The target is a bacterial protein containing a DUF4864 domain.

Target sequence: MKRFGGMACWQAALIALALTACDSPPPSAVVLPGVAYVHPKRRSEADVARASEAFYAKETHGQDVVFRSVETERAGYYFYTKFAFEPPADARLVLEVVRTEATAPERYVFSTKVRPQFPVGEYVIGLTGKDAGSPKWVPIAWRLSVVDAQGKVLAATHSFLWGSPTDLGQK

The starting binder, a helical miniprotein of 68 residues: MNLMDIMLQMPREEQIAFLRQFDPDESEILRAAIKYLMRREKDDPEIQRALERLSRVLEEVIKAKAAQ

The two are predicted to dock like this:
Amino acid sequence: MKRFGGMACWQAALIALALTACDSPPPSAVVLPGVAYVHPKRRSEADVARASEAFYAKETHGQDVVFRSVETERAGYYFYTKFAFEPPADARLVLEVVRTEATAPERYVFSTKVRPQFPVGEYVIGLTGKDAGSPKWVPIAWRLSVVDAQGKVLAATHSFLWGSPTDLGQK
Amino acid sequence: MNLMDIMLQMPREEQIAFLRQFDPDESEILRAAIKYLMRREKDDPEIQRALERLSRVLEEVIKAKAAQ
């Protein structure tokens, strides 16, 4: 059996490897089932207030879990997310966002230890305070994933421009 | 291959047909993304020319929709 006949397989493999980057690049366009939806929307303080808060004189979230990048600020750009399964309590939500001035996606990590009421409740993730941008700002691209304690991505989805050249940095 | 790479490789007529399907929010996000990439890739003239071509088509499509 000829091991090799023409071009050396190692040369083709080395060329292909050099063209695909040697470091394990993030899976820029990977969608993994398990995210039912992500609905991004800008919200004012009044938009996020609930009538029950006035009655109880404190913030309430009902069936949802609310994360904020700046805990003391309520106005911002929000991601209303729902999963088709209950993320493990020791997992993490990872939100990656591309902004106009940034050279790489900004990364926000939230624990799933506190859980919404499944299957109705949402994980609601607010980019607030300094992370909210200007009143008309929207992210260029974003990705949301659930990552278990071992670093395995259990579910992921992204906006329509994620994985574009905005994420192909040179190393 | 991602959607931006696909759009940059389309011939003009396909870009027009594809971008006509965008809603106004998608068009605004794409406009911002092109502007961002033109700044980031300022030292790559092939990418600059491709982004300029796509930008012109996008603005033509937005203008044409506004005239309807």

The site consists mostly of loops, notably those around target residues T100 and F160 to T166, together with the strand residues V98 and I140. All structures and binding outcomes described here are computed rather than measured. Substitutions always refer to the binder, and residues numbered above 68 always belong to the target. Each mutant is made from, and compared with, the best design so far.

## Mutant 1

M1->Q + D5->A + I29->L + W-for-leucine substitution L37->W is predicted to improve binding greatly. In helix 3, L37 contacts only P165, whereas the broad W37 ring covers G163 to P165. A5 in helix 1 also settles against P165, L29 keeps the isoleucine's contacts with I140 and F160, and Q1 only grazes the target. The binder shifts, bringing its A32 onto I140 and A33 onto L161. Better coverage of the loop may explain the gain, although no substitution is isolated. All four are carried forward.

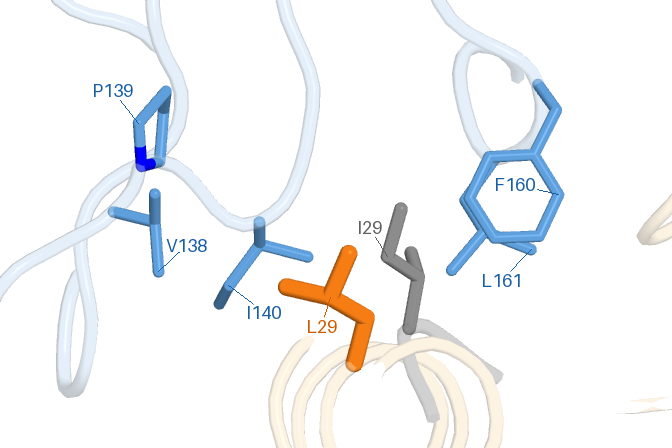
I29->L beside target V138 to I140, F160 and L161, with the old side chain gray, the new one orange and target residues blue. Here and below, any dashes link polar atoms that lie close in one sampled model; the description keeps to bonds found in a majority of the models.

## Mutant 2

The calculation strongly disfavors Q9->M + Y36->Q + R39->E and finds no reliable pose. Before substitution, Y36 in helix 3 rests on V98 and A102 to A104, while R39 forms a salt bridge with E101 and a hydrogen bond to the A102 backbone. Binder Q9 has no steady contact. Losing the ring and placing an acid near E101 could both contribute.

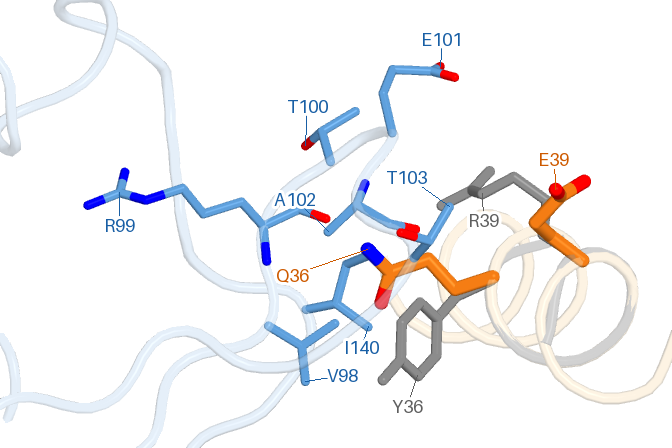
Y36->Q + R39->E, overlaid on the earlier pose, near target V98 to T103 and I140.

## Mutant 3

E26->I + A32->L + Y36->I + R39->A is predicted to destabilize the complex severely. These helix 3 positions ordinarily meet F160, I140 and the V98 to A104 segment. Alanine cannot replace the arginine's polar bonds, but without a dependable pose the loss cannot be apportioned.

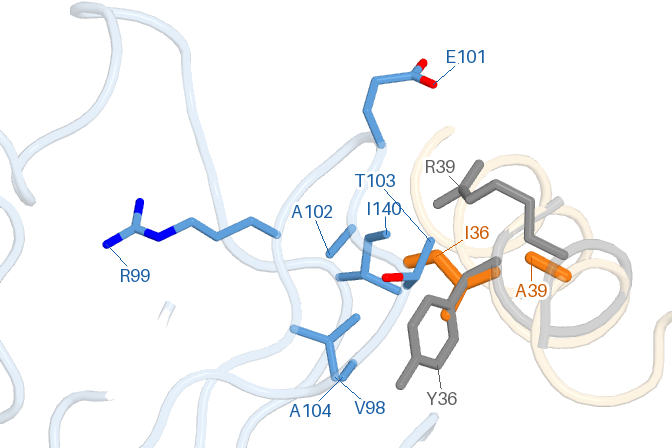
Y36->I + R39->A, overlaid on the earlier pose, near target V98 and E101 to A104.

## Mutant 4

A5->I + Q9->Y + Y36->L + R39->H is strongly disfavored by the calculation, which cannot place the binder reliably. Helix 1 gains bulk, including beside P165. Leucine lacks the tyrosine's ring, and the short, mostly neutral histidine is probably a poor partner for E101.

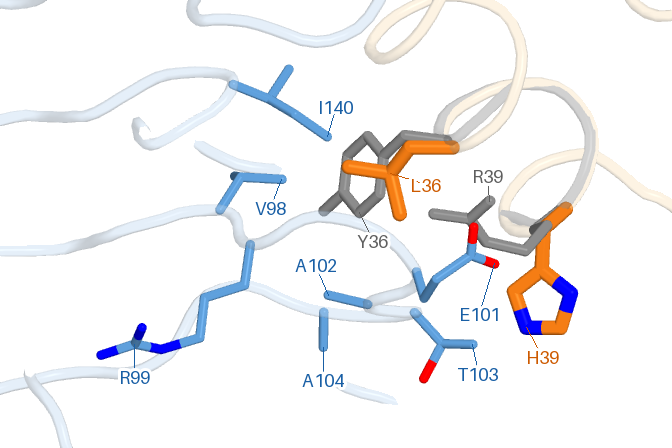
Y36->L + R39->H, overlaid on the earlier pose, near target V98 and E101 to A104.

## Mutant 5

With L3->K + R39->Q, binding is predicted to be greatly impaired. Binder L3 lies against F160, which the charged lysine hardly reaches, and Q39 loses the E101 salt bridge and the A102 hydrogen bond. The pose moves, and binder F22 and E26 also leave F160. Both sides of the interface thus appear to loosen.

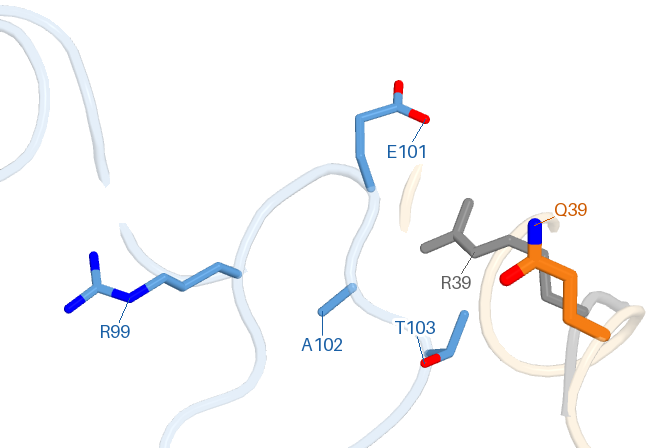
R39->Q beside target R99 and E101 to T103.

## Mutant 6

A32->W + Y36->V + R40->T is predicted to destabilize the complex. In a shifted pose, W32 and V36 both sit on T100 and I140, giving up the surface that the tyrosine covers. T40 still touches T103 but loses the arginine's hydrogen bonds to the backbone of target S24 and T103. The salt bridge from binder R39 also disappears, suggesting a poorer fit of helix 3 along this loop.

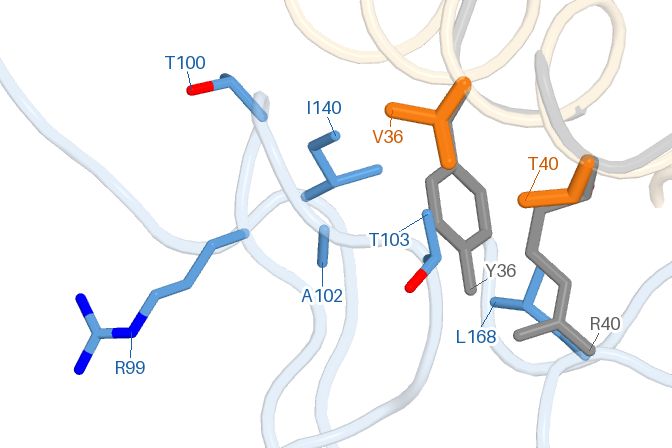
Y36->V + R40->T near target T100, T103 and I140, with the old binder overlaid on the new pose.

## Mutant 7

The calculation favors A32->L + V57->A. Binder position 32 contacts I140 before and after, and leucine plausibly buries more of that nonpolar side chain. Position 57 in helix 4 has no steady target contact in either form, although an indirect contribution is possible. Both substitutions are kept.

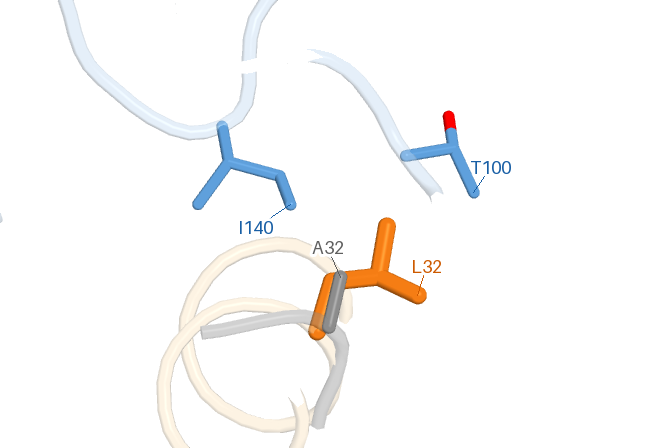
A32->L beside target T100 and I140.

## Mutant 8

N2->Q + Q9->V + Y36->D + R40->Y is predicted to impair binding severely, and no trustworthy pose emerges. In the best design so far, binder N2 and R40 hydrogen-bond to the backbones of S164 and T103, respectively, and Q9 touches L168. All three contacts are put at risk, and aspartate probably suits the largely nonpolar surface under Y36 poorly.

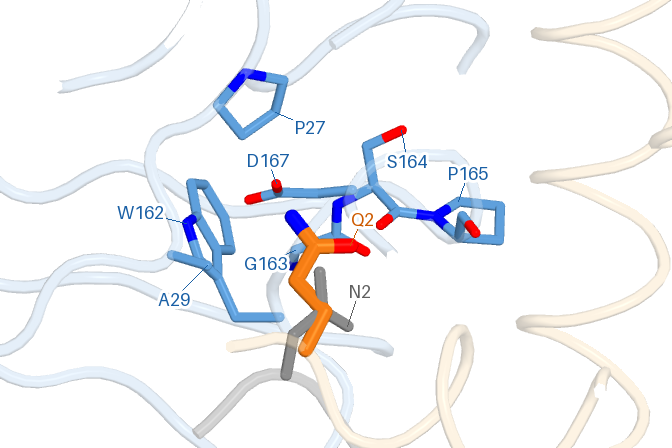
N2->Q, overlaid on the earlier pose, near target A29 and W162 to P165.

## Mutant 9

For M4->L + A5->I + L29->E + R39->A, a large destabilization is predicted, with the pose left uncertain. The first two substitutions alter side chains resting on P165. Glutamate brings charge to where binder L29 skirts the hydrophobic I140, F160 and L161, and alanine removes the partner of E101. Any of these could contribute.

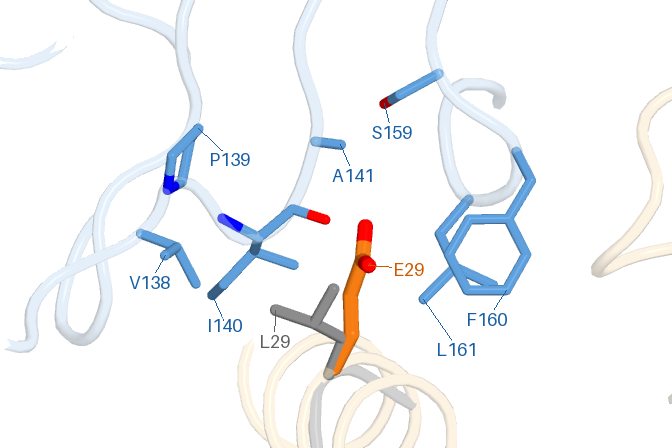
L29->E, overlaid on the earlier pose, near target V138 to A141 and S159 to L161.

## Mutant 10

L32->I + Y36->F is strongly disfavored by the calculation. I32 keeps I140 and adds T100, while F36 keeps V98 and A102 but trades T103 and A104 for I140. Binder L29 gains contact with I140 and L161, and A33 leaves L161. These modest changes do not readily explain so large a loss. The tyrosine hydroxyl may matter, or the β-branched isoleucine may fit the helix less well.

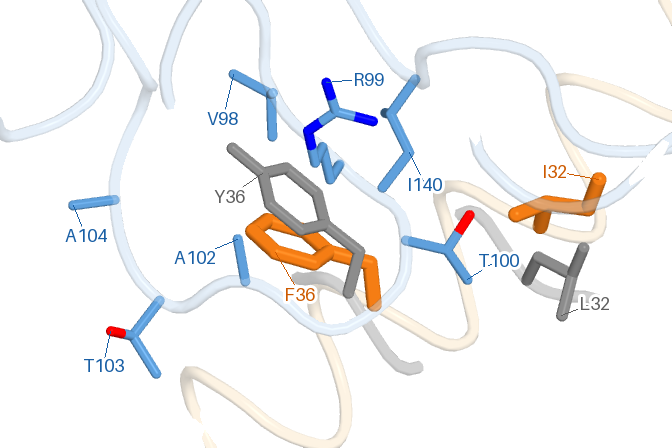
L32->I + Y36->F beside target V98 to T100, A102 to A104 and I140.

## Mutant 11

Q1->R + F22->G + R39->P is predicted to impair binding greatly. Binder position 1 leaves K171 and only brushes L168, glycine removes a loop phenylalanine from F160, and P39 keeps none of the arginine's contacts with T100 to T103. Proline may also distort helix 3. The shifted binder gains hydrogen bonds through its N2, but its M4 and L30 lose L161.

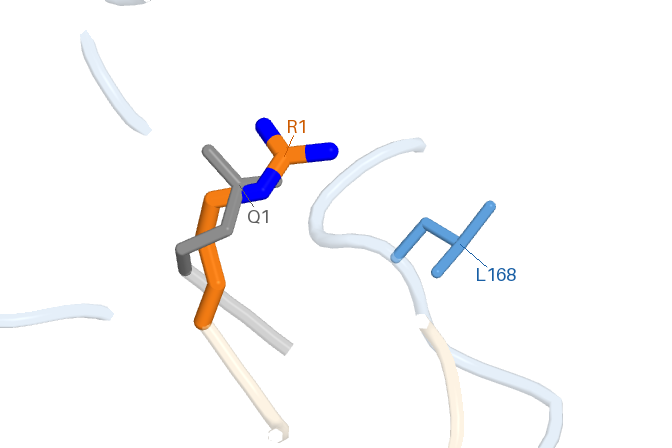
Q1->R near target L168, with the old binder overlaid on the new pose.

## Mutant 12

N2->S + L8->V + D25->E is predicted to stabilize the complex. S2 preserves the hydrogen bond to the S164 backbone and exchanges target A29 for D167. V8 stays on P165, and E25 comes just within reach of V138. Elsewhere, binder W37 gains a hydrogen bond to the G163 backbone, L51 meets P165 and Q1 meets L168, although M4 leaves L161. The smaller side chains at positions 2 and 8 may let the target loop seat more closely. All three substitutions are carried forward.

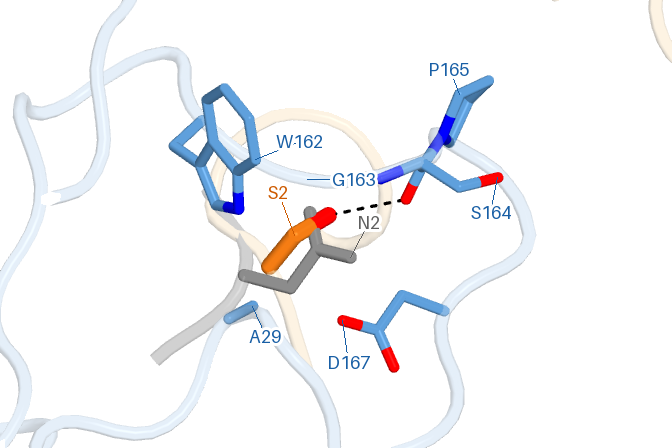
N2->S near target A29, W162 to P165 and D167, with the old binder overlaid on the new pose.

## Mutant 13

The calculation strongly disfavors Q1->S + E26->M + L29->D + W37->F. F37 still covers G163 to P165 but lacks the indole NH, and the G163 hydrogen bond is lost. As the pose shifts, position 26 gives up target F4 and F160, and D29 puts a charge near I140 and L161. A new hydrogen bond from S1 to the L168 backbone apparently cannot compensate.

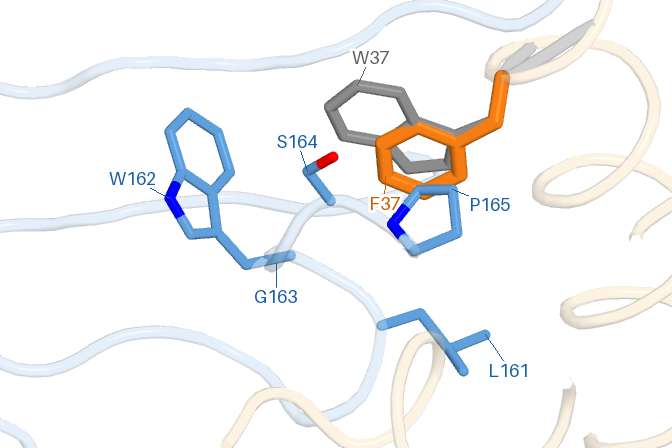
W37->F near target L161 to P165, with the old binder overlaid on the new pose.

## Mutant 14

S2->Y + I47->T leaves predicted binding essentially unchanged and is not adopted. Y2 loses the S164 hydrogen bond and the D167 contact but reaches target V30, H158 and W162, possibly an even trade. In helix 4, T47 touches T166 as the isoleucine does.

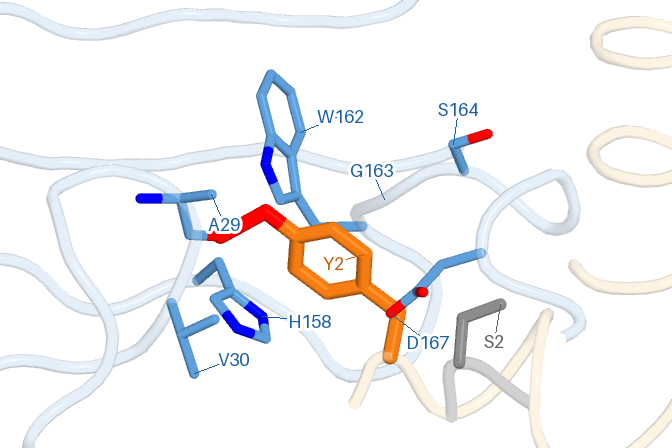
S2->Y beside target V30, H158, W162 to S164 and D167.

## Mutant 15

D23->F + W37->I is predicted to destabilize the complex greatly, leaving no credible pose. Binder D23 lies in a loop with no steady target contact, so the likelier cause is the loss of the W37 ring and its hydrogen bond to G163, although the two substitutions are not separated.

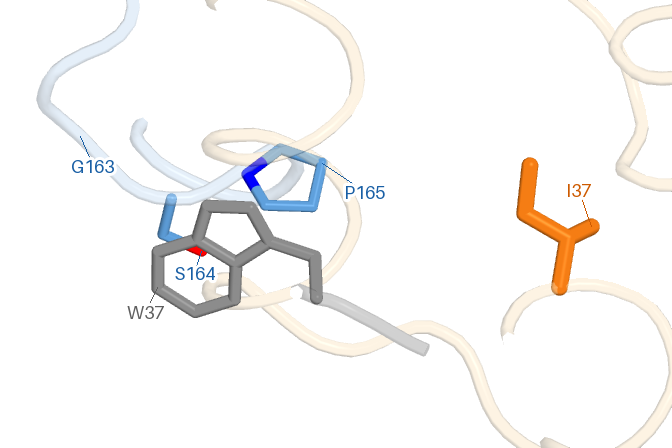
W37->I, overlaid on the earlier pose, near target G163 to P165.

## Mutant 16

A5->E + F18->Y is about neutral in the calculation and is not kept. E5 retains the alanine's contacts with P165 and D167, despite bringing like charge near the latter, while binder Q1 loses L168 and S2 loses D167. Position 18 in helix 2 makes no steady contact with either side chain.

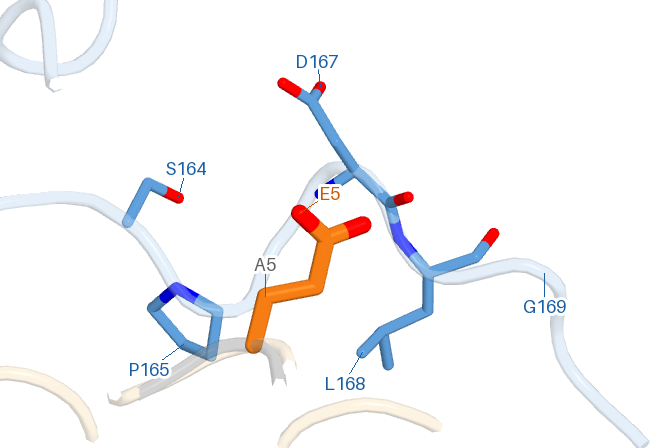
A5->E near target P165 and D167 to G169, with the old binder overlaid on the new pose.

## Final design and interface preferences

The best design overall is mutant 12: QSLMAIMVQMPREEQIAFLRQFDPEESELLRLAIKYWMRREKDDPEIQRALERLSRALEEVIKAKAAQ

It carries M1->Q + N2->S + D5->A + L8->V + D25->E + I29->L + A32->L + L37->W + V57->A. Its interface is modelled with confidence, and it is predicted to bind far better than the starting design.

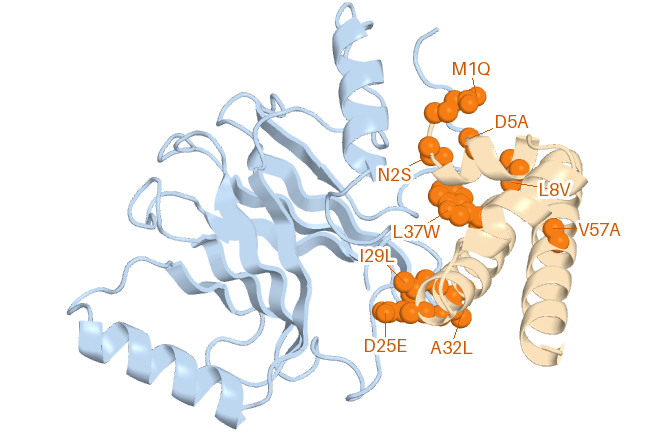
The final complex, with the target pale blue, the binder pale orange and side chains that differ from the start as orange spheres.

The predictions favor a binder whose helix 3 spans both main target loops. Tyrosine at position 36 covers V98 and A102 to A104, arginine at 39 pairs with E101 and bonds to the nearby backbone, and tryptophan at 37 lies over G163 to P165 with a hydrogen bond to G163. Every mutant replacing one of these three is disfavored, even with another aromatic residue at 36 or 37, although each also carries other substitutions.

Around them, the favored designs provide mostly nonpolar packing: binder L32 on I140, L30 and A33 on L161, L3 and F22 (with E26) on F160, and M4, A5, V8 and L51 around P165. Positions 2 and 5 appear more tolerant. The predictions argue against charge at binder positions 3 and 29, against removing the rings at 22, 36 and 37, and against leaving target E101 without its arginine partner.